The target is the Replication protein A 14 kDa subunit from Heteroscleromorpha.

Target sequence: MDGPKTRVNFSMLPKHAGQYVCVVGKNLGVGPGGMTLSLETSDQQKMTAHFSKPQKDPLSAYVELVGKVGPDLSLQVERAVSFGSEFDLDAYNEVVQLSAQLPAIFPSSSY

Starting nanobody, numbered sequentially along the chain: QVQLVESGGGLVQPGRSLRLSCAASGYTSSINVYAWYRQAPGKQRELVASIYNAEYTYYADSVKGRFTISRDNGKNTVYLQMNSLKPEDTAVYYCNVPNLGYWGQGTQVTVSS

Predicted structure:
Amino acid sequence: MDGPKTRVNFSMLPKHAGQYVCVVGKNLGVGPGGMTLSLETSDQQKMTAHFSKPQKDPLSAYVELVGKVGPDLSLQVERAVSFGSEFDLDAYNEVVQLSAQLPAIFPSSSY
Amino acid sequence: QVQLVESGGGLVQPGRSLRLSCAASGYTSSINVYAWYRQAPGKQRELVASIYNAEYTYYADSVKGRFTISRDNGKNTVYLQMNSLKPEDTAVYYCNVPNLGYWGQGTQVTVSS
Repeated sequence: MDGPKTRVNFSMLPKHAGQYVCVVGKNLGVGPGGMTLSLETSDQQKMTAHFSKPQKDPLSAYVELVGKVGPDLSLQVERAVSFGSEFDLDAYNEVVQLSAQLPAIFPSSSY
Repeated sequence: QVQLVESGGGLVQPGRSLRLSCAASGYTSSINVYAWYRQAPGKQRELVASIYNAEYTYYADSVKGRFTISRDNGKNTVYLQMNSLKPEDTAVYYCNVPNLGYWGQGTQVTVSS
């Protein structure tokens, strides 16, 4: 799955069901066997991300996840990238909300 | 911690209706999505319906137009209204909170003449 992906927060997921998106959030922990990640989104909602293979390498406190939005509003992760120990999610959420209103000005995160 | 308790299952004839309920208790403030799954004998568990607030509902193709998911405003109870039931709807139905990973114990629905 190549090409730009729309950056979203949790509230935008319903409009993207079945589509690939980019979600940045706070890593709340990897579940048993490394198959899930609990994530706090930039709009302060908890969601579950599912991996297709066990996640062996540690992810940082803030992560970027690219994946397909499931019908239950979970994420089937294709790529995960560590963003480090500090990240301004409130500022990020403002940008995400503006880009949804003005998509011609705010290109997707895959660039 | 969240606990989910399903009720409303039973044995019914084809064409009849059932209404399933799922009551959530505990620390429910973080719940944003409720889902109903079902599992027939020898089959994988499948998503039947999901609801996010009043903004989003999803239905599997096999139940569209027959099943309706809903919840009380401000309450921690979700419902699955199952109309025009068919024998292929026979399964254990599970309530689930996908964002937090909690599952109920399940309620049996059997549709048989």

All structures and binding effects described here are computed, and would have to be confirmed by experiment.

The first variant combines Ser50Thr and Tyr58Phe in CDR2 with Asn99Lys in CDR3, and it underperforms the starting design in silico by a wide margin. In the starting nanobody, Ser50 hydrogen-bonds to the backbone of target Pro71, and Tyr58 rests against that proline. Asn99 lies along a target strand, hydrogen-bonding to the backbone of Lys46 and, through its own backbone, to Thr48. No reliable binding mode emerges for the variant, and the loss cannot be assigned to any one substitution.

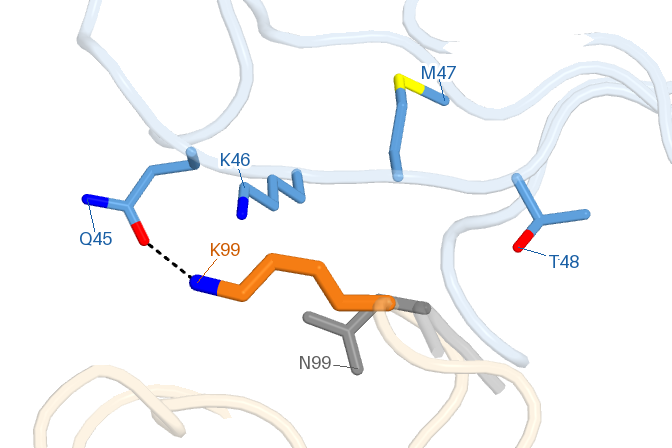
Asn99Lys beside target Gln45, Lys46, Met47 and Thr48, with the old side chain in gray, the new one in orange and target residues in blue. Dashes in these pictures mark polar contacts in a single prediction; the description keeps to bonds found in a majority of the models.

Asn32Tyr in CDR1, together with Tyr56Ala and Tyr58Glu in CDR2, also underperforms heavily. The original Asn32 touches target Phe10 and hydrogen-bonds to Gln45 and the Lys46 backbone. Binder Tyr56 covers target Pro14, Ala17, Pro71 and Leu73 and hydrogen-bonds to the Pro71 backbone. The variant cannot be placed with confidence, plausibly because it removes aromatic cover from this nonpolar patch while also altering a polar contact.

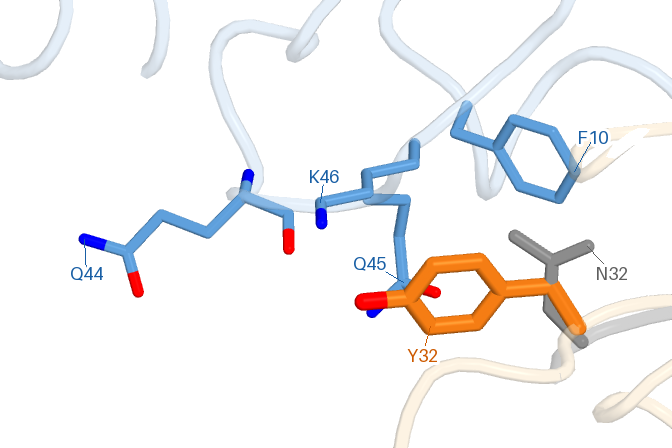
Asn32Tyr near target Phe10, Gln45 and Lys46, with the variant laid onto the earlier design's pose.

With Asn32Trp alone, the nanobody falls far below the starting design in silico and has no dependable pose. A bulky indole probably cannot reproduce the hydrogen bonds that the small amide makes to target Gln45 and Lys46.

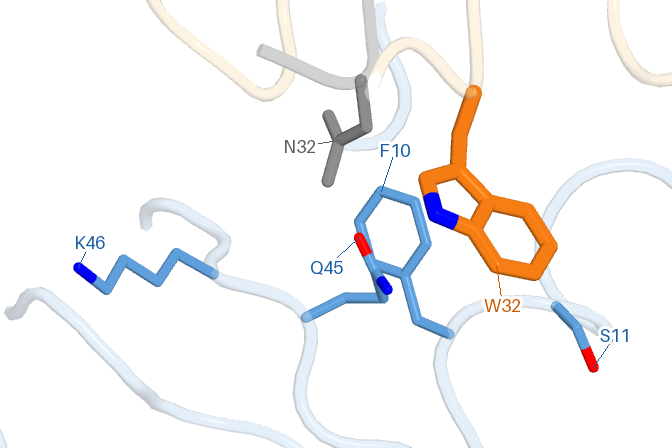
Asn32Trp near target Phe10, Ser11, Gln45 and Lys46.

Asn32Ile likewise underperforms the starting design severely, and its complex is uncertain. Isoleucine is much closer to asparagine in size but has no polar side-chain atoms. This suggests that, in the starting sequence, the hydrogen bonds from binder position 32 help to hold CDR1 against the target.

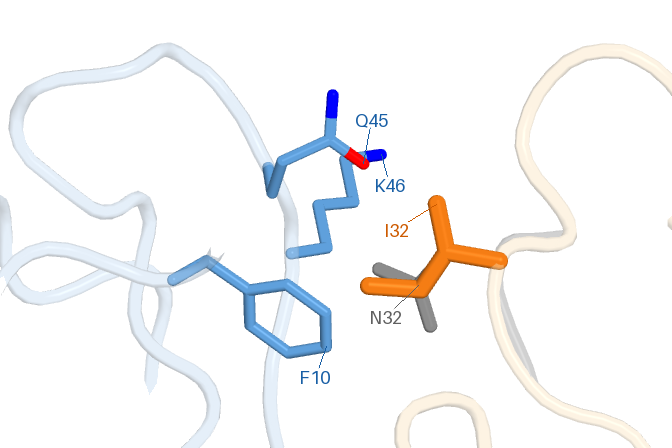
Asn32Ile near target Phe10, Gln45 and Lys46, superimposed on the earlier design's pose.

The next variant carries Asn32Lys, Tyr52Ser and Asn99Trp, one in each CDR, and underperforms by a large margin. It replaces both asparagines that bond to the backbone of target Lys46, and removes the ring that Tyr52 sets against target Phe10, Pro14 and Leu73. No credible pose remains, and any of these substitutions could be responsible.

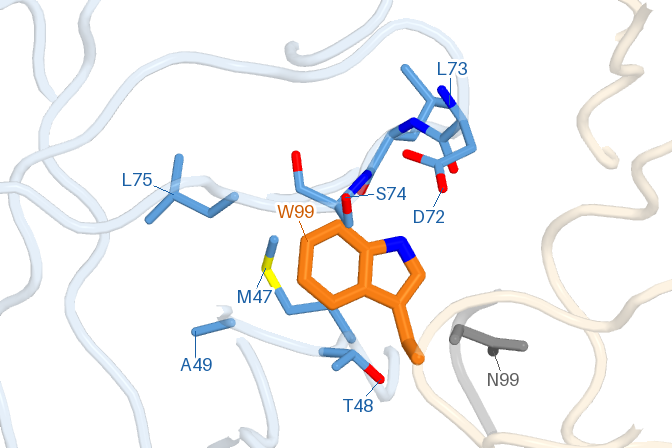
Asn99Trp among target Met47, Thr48, Asp72 and Leu73, with the variant laid onto the earlier design's pose.

Ile31Ser and Tyr34Phe in CDR1, combined with Glu55Asp in CDR2, outperform the starting design in silico. None of the original residues has a persistent target contact, and of their replacements only Ser31 grazes the target, at Phe10 and Gln45. The larger changes are indirect: binder Asn32 loses its contact with Phe10 and its hydrogen bond to Gln45, while binder Asn99 now meets Phe10. CDR1 may have settled differently, although the contacts do not show which substitution helps or why. All three are carried forward, and this variant becomes the current lead.

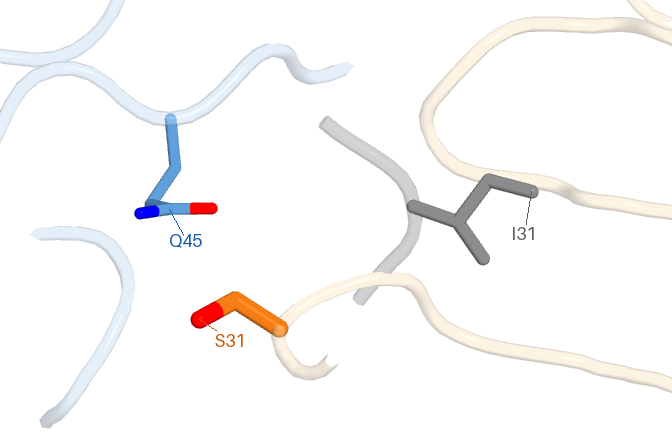
Ile31Ser beside target Gln45, with the old binder laid onto the new pose.

A variant with Tyr52Leu, Pro98Arg and Gly101Leu strongly underperforms the current lead. In the lead, Tyr52 lies on the target's nonpolar patch, Pro98 sits against target Asp72 with its backbone bonded to Thr48, and Gly101 only brushes Thr48. The variant has no trustworthy pose. Replacing both a proline and a glycine could reshape CDR3, but that effect cannot be separated from the loss of the tyrosine ring.

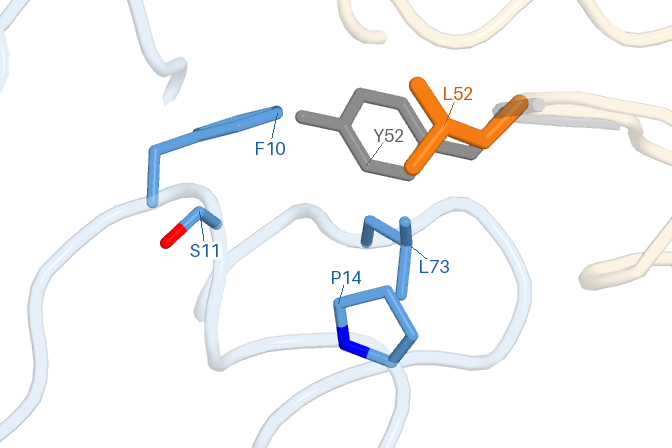
Tyr52Leu near target Phe10, Pro14 and Leu73, superimposed on the earlier design's pose.

Tyr58Leu by itself underperforms markedly in silico, leaving the complex poorly defined. The only steady partner of binder Tyr58 is target Pro71. Proline rings stack favorably on aromatic faces, so a branched aliphatic side chain is probably a poor substitute even though it is hydrophobic.

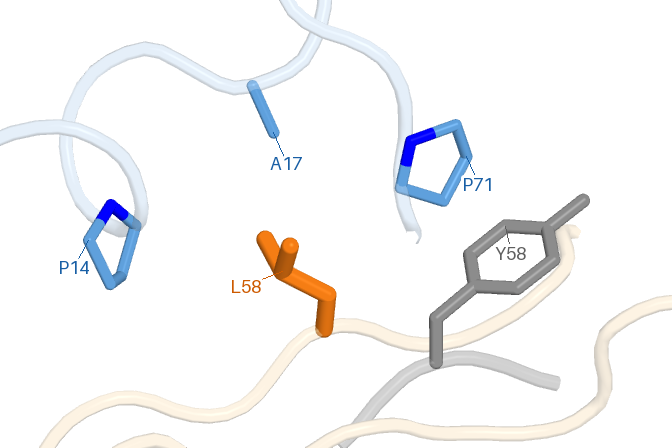
Tyr58Leu near target Pro14, Ala17 and Pro71.

Ala54Gly in CDR2 performs about as well as the current lead and is not retained. Neither residue makes a lasting contact with the target, consistent with a methyl group that contributes little to the interface.

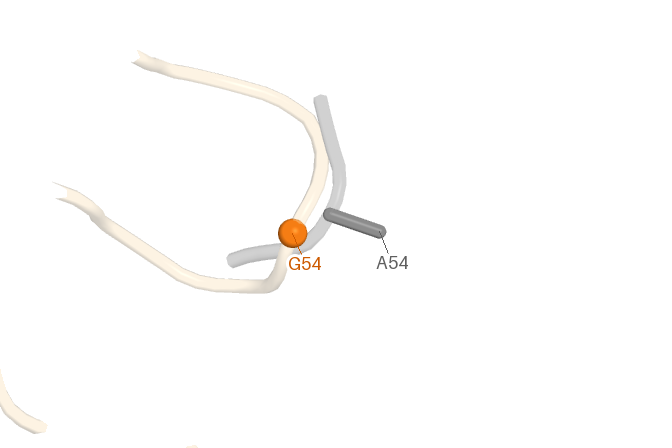
Ala54Gly, with no target residue close enough to be drawn.

Combining Ser50Gly, Tyr52Phe and Tyr58Asn yields a variant that underperforms the lead by far, with no secure placement on the target. Glycine lacks the hydroxyl with which Ser50 can bond to the backbone of target Pro71, as well as the side chain that touches Asp72 in the lead. Asparagine removes the aromatic face at binder position 58. Those losses could be sufficient, so the result says little about phenylalanine at position 52.

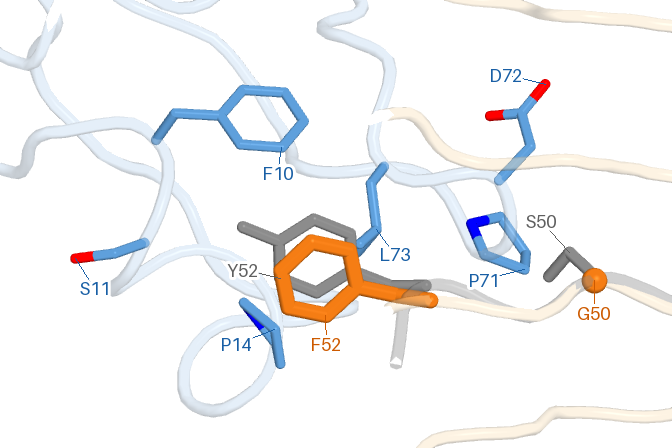
Tyr52Phe and Ser50Gly near target Phe10, Pro14, Pro71, Asp72 and Leu73, laid onto the earlier design's pose.

Val33Ile, Tyr52Arg and Tyr56Gly together underperform substantially. In the lead, binder Val33 contacts target Phe10 and Leu73, adjoining the surface covered by Tyr52 and Tyr56. The variant gives no convincing complex. Exchanging these rings for a charged chain and a glycine is a likelier cause than the small enlargement at position 33, although none is tested separately here.

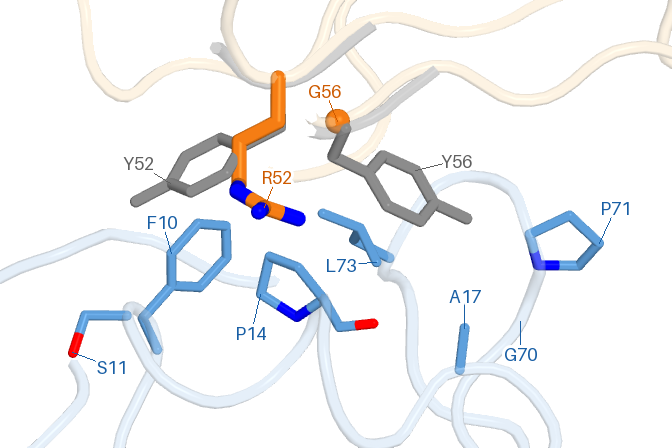
Tyr52Arg and Tyr56Gly near target Phe10, Pro14, Ala17, Pro71 and Leu73, laid onto the earlier design's pose.

The variant bearing Ser50Asp, Tyr56Val and Tyr58Trp also greatly underperforms in silico, and its pose is unresolved. All three binder positions contact target Pro71 in the lead. Aspartate would bring a negative charge next to target Asp72, and valine has neither the reach nor the hydroxyl of Tyr56, so either could contribute.

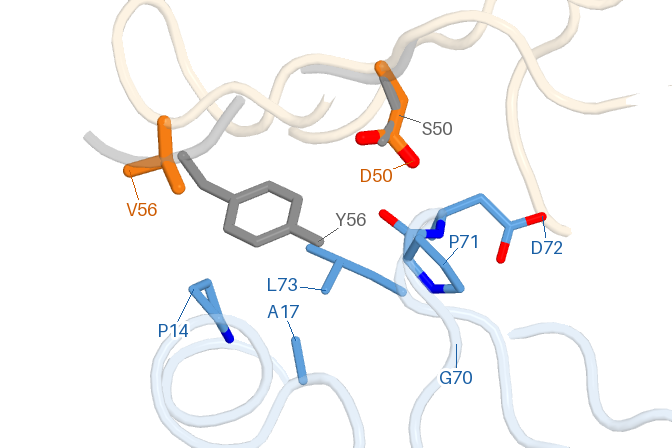
Tyr56Val and Ser50Asp near target Pro14, Ala17, Pro71, Asp72 and Leu73, superimposed on the earlier design's pose.

Tyr58Trp on its own roughly matches the current lead, which stays unchanged. The indole rests on target Pro71 as the tyrosine does. Set beside the leucine result, this supports a preference for an aromatic ring at binder position 58. It also suggests that the preceding variant suffers mainly from its substitutions at positions 50 and 56.

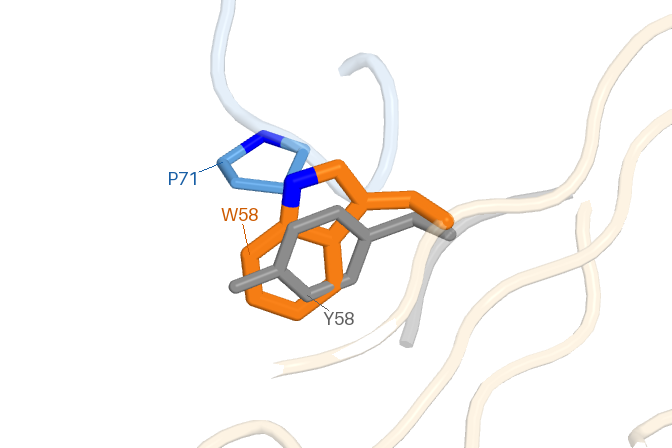
Tyr58Trp beside target Pro71.

Asn32Ile, now introduced into the current lead, outperforms it in silico by a wide margin. In this background, neither Asn32 nor Ile32 keeps a steady target contact. The gain appears at binder Ser30, which now hydrogen-bonds to target Gln45 and the Lys46 backbone and lies against Lys46. Isoleucine may favor a CDR1 conformation that presents Ser30 to the partners Asn32 originally held. The same substitution is probably costly in the starting design because the asparagine there is still making those bonds. Ile32 is carried forward in the new lead.

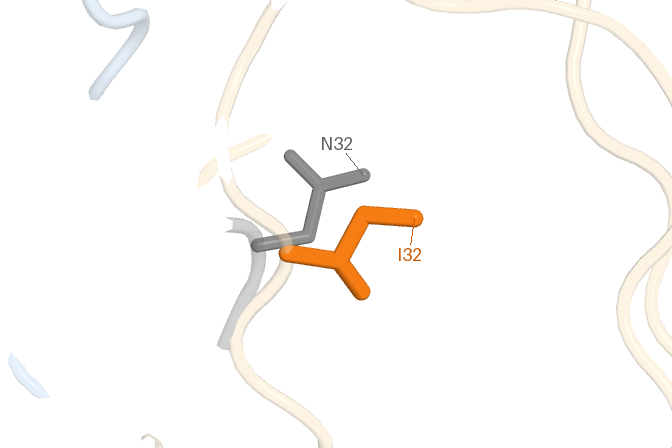
Asn32Ile, with no target residue near enough to be shown.

With Ser30His, performance is essentially level with the current lead, and serine is kept. Histidine lies against target Gln45 and Lys46 but does not form the serine's hydrogen bonds. Its broader contact surface may compensate, which would mean those particular bonds are replaceable.

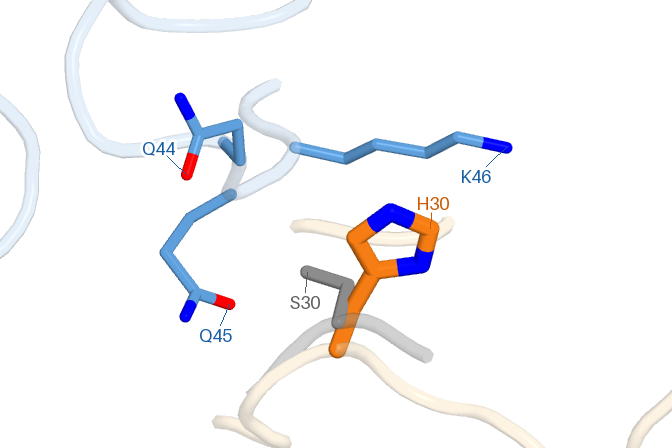
Ser30His beside target Gln44, Gln45 and Lys46.

Pro98Gln underperforms sharply in silico. Glutamine preserves the backbone hydrogen bond to target Thr48 and the contact with Asp72, and additionally reaches Ser74, while binder Val33 gains a contact with target Phe10. However, binder Asn99 loses a backbone hydrogen bond to Thr48, and binder Ser30 loses both its bond to and its contact with target Lys46. The rigid proline probably holds CDR3 in a shape that supports these interactions, a role for which the added contacts do not compensate.

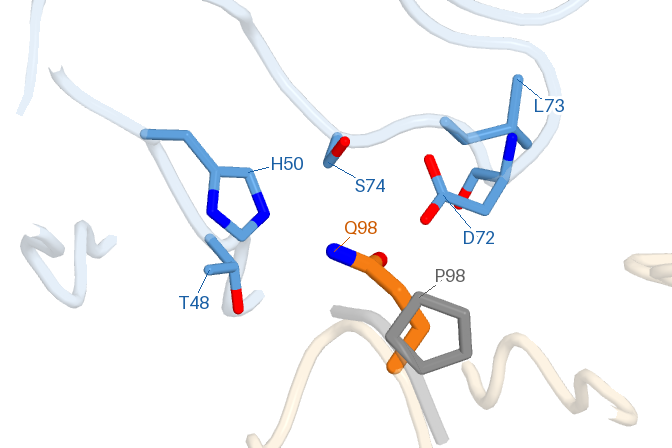
Pro98Gln near target Thr48, His50, Asp72, Leu73 and Ser74.

The single substitution Tyr56Leu underperforms the lead by a large margin and leaves no well-supported pose. Leucine keeps the position hydrophobic but cannot supply a side-chain hydrogen bond to the backbone of target Pro71. It is also unlikely to span target Pro14, Ala17, Pro71 and Leu73 as the flat ring does. The result does not distinguish the value of the ring from that of its hydroxyl.

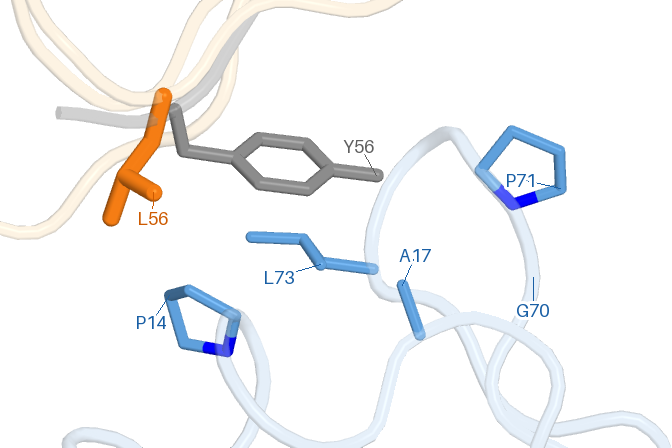
Tyr56Leu near target Pro14, Ala17, Pro71 and Leu73, laid onto the earlier design's pose.

When Tyr56Leu is accompanied by Tyr52Lys and Leu100Phe, the variant again underperforms heavily and cannot be positioned reliably. Lysine would place a charge by target Phe10, Pro14 and Leu73, and phenylalanine enlarges the CDR3 residue that rests on target Lys46. Since Tyr56Leu is damaging alone, the result shows only that the other two do not rescue it.

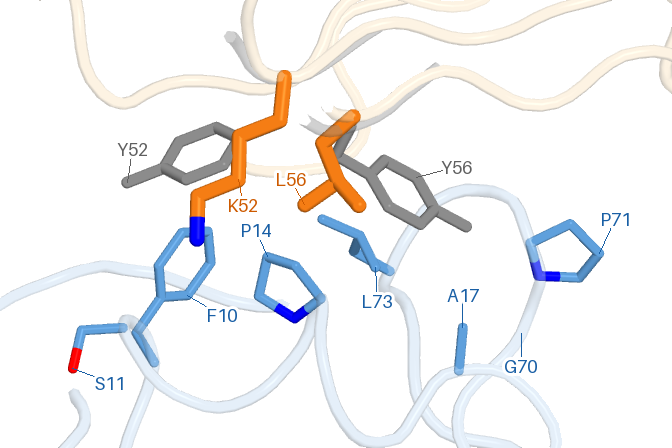
Tyr56Leu and Tyr52Lys near target Phe10, Pro14, Ala17, Pro71 and Leu73, superimposed on the earlier design's pose.

Asn99Arg underperforms the current lead considerably in silico, with no dependable complex. Binder Asn99 touches target Phe10, hydrogen-bonds to the Lys46 backbone and pairs its own backbone with Thr48. A long, charged arginine probably cannot fit this close approach to the strand. The earlier variants containing lysine or tryptophan here agree with that reading, although both carry other substitutions.

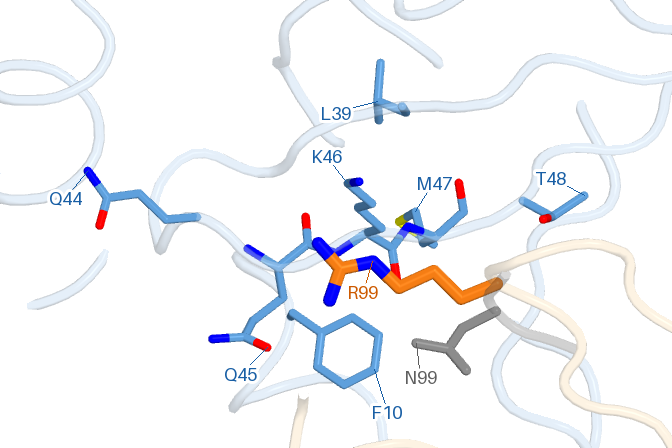
Asn99Arg near target Phe10, Gln45, Lys46, Met47 and Thr48, laid onto the earlier design's pose.

The best design overall carries Ile31Ser, Asn32Ile, Tyr34Phe and Glu55Asp. It far outperforms the starting nanobody in silico, and its interface is predicted with confidence.

Final sequence: QVQLVESGGGLVQPGRSLRLSCAASGYTSSSIVFAWYRQAPGKQRELVASIYNADYTYYADSVKGRFTISRDNGKNTVYLQMNSLKPEDTAVYYCNVPNLGYWGQGTQVTVSS

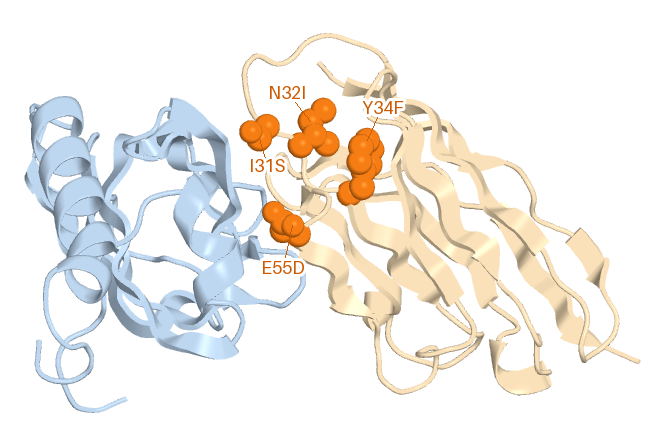
The whole final complex, with the target in pale blue, the binder in pale orange and the side chains that differ from the start as orange spheres.

The predictions favor aromatic CDR2 side chains over the target's nonpolar patch of Phe10, Pro14, Ala17, Pro71 and Leu73. Binder position 56 is best served by tyrosine, and position 58 accepts tyrosine or tryptophan against Pro71. Tyr52 covers the Phe10 side of the patch, though it is never replaced on its own. Around target Pro71 and Asp72, the modelled interface uses a small hydrogen-bonding Ser50, with framework Tyr37 bonding to Asp72 and framework Leu47 touching both residues. Binder Val33 adds nonpolar contact with target Leu73.

Along the target strand from Gln45 to Thr48, the predictions favor a rigid Pro98 and a compact, polar Asn99, with Leu100 resting on target Lys46. In CDR1, binder Ser30 and Ser31 both hydrogen-bond to target Gln45, and histidine is tolerated at position 30. Isoleucine at position 32 appears to act indirectly, and is favored only in the background that includes Ser31, Phe34 and Asp55. The computed results argue against aliphatic replacements for Tyr56 or Tyr58, a flexible residue in place of Pro98, a long or bulky side chain at position 99, and removing Asn32 while it still anchors CDR1 to the target.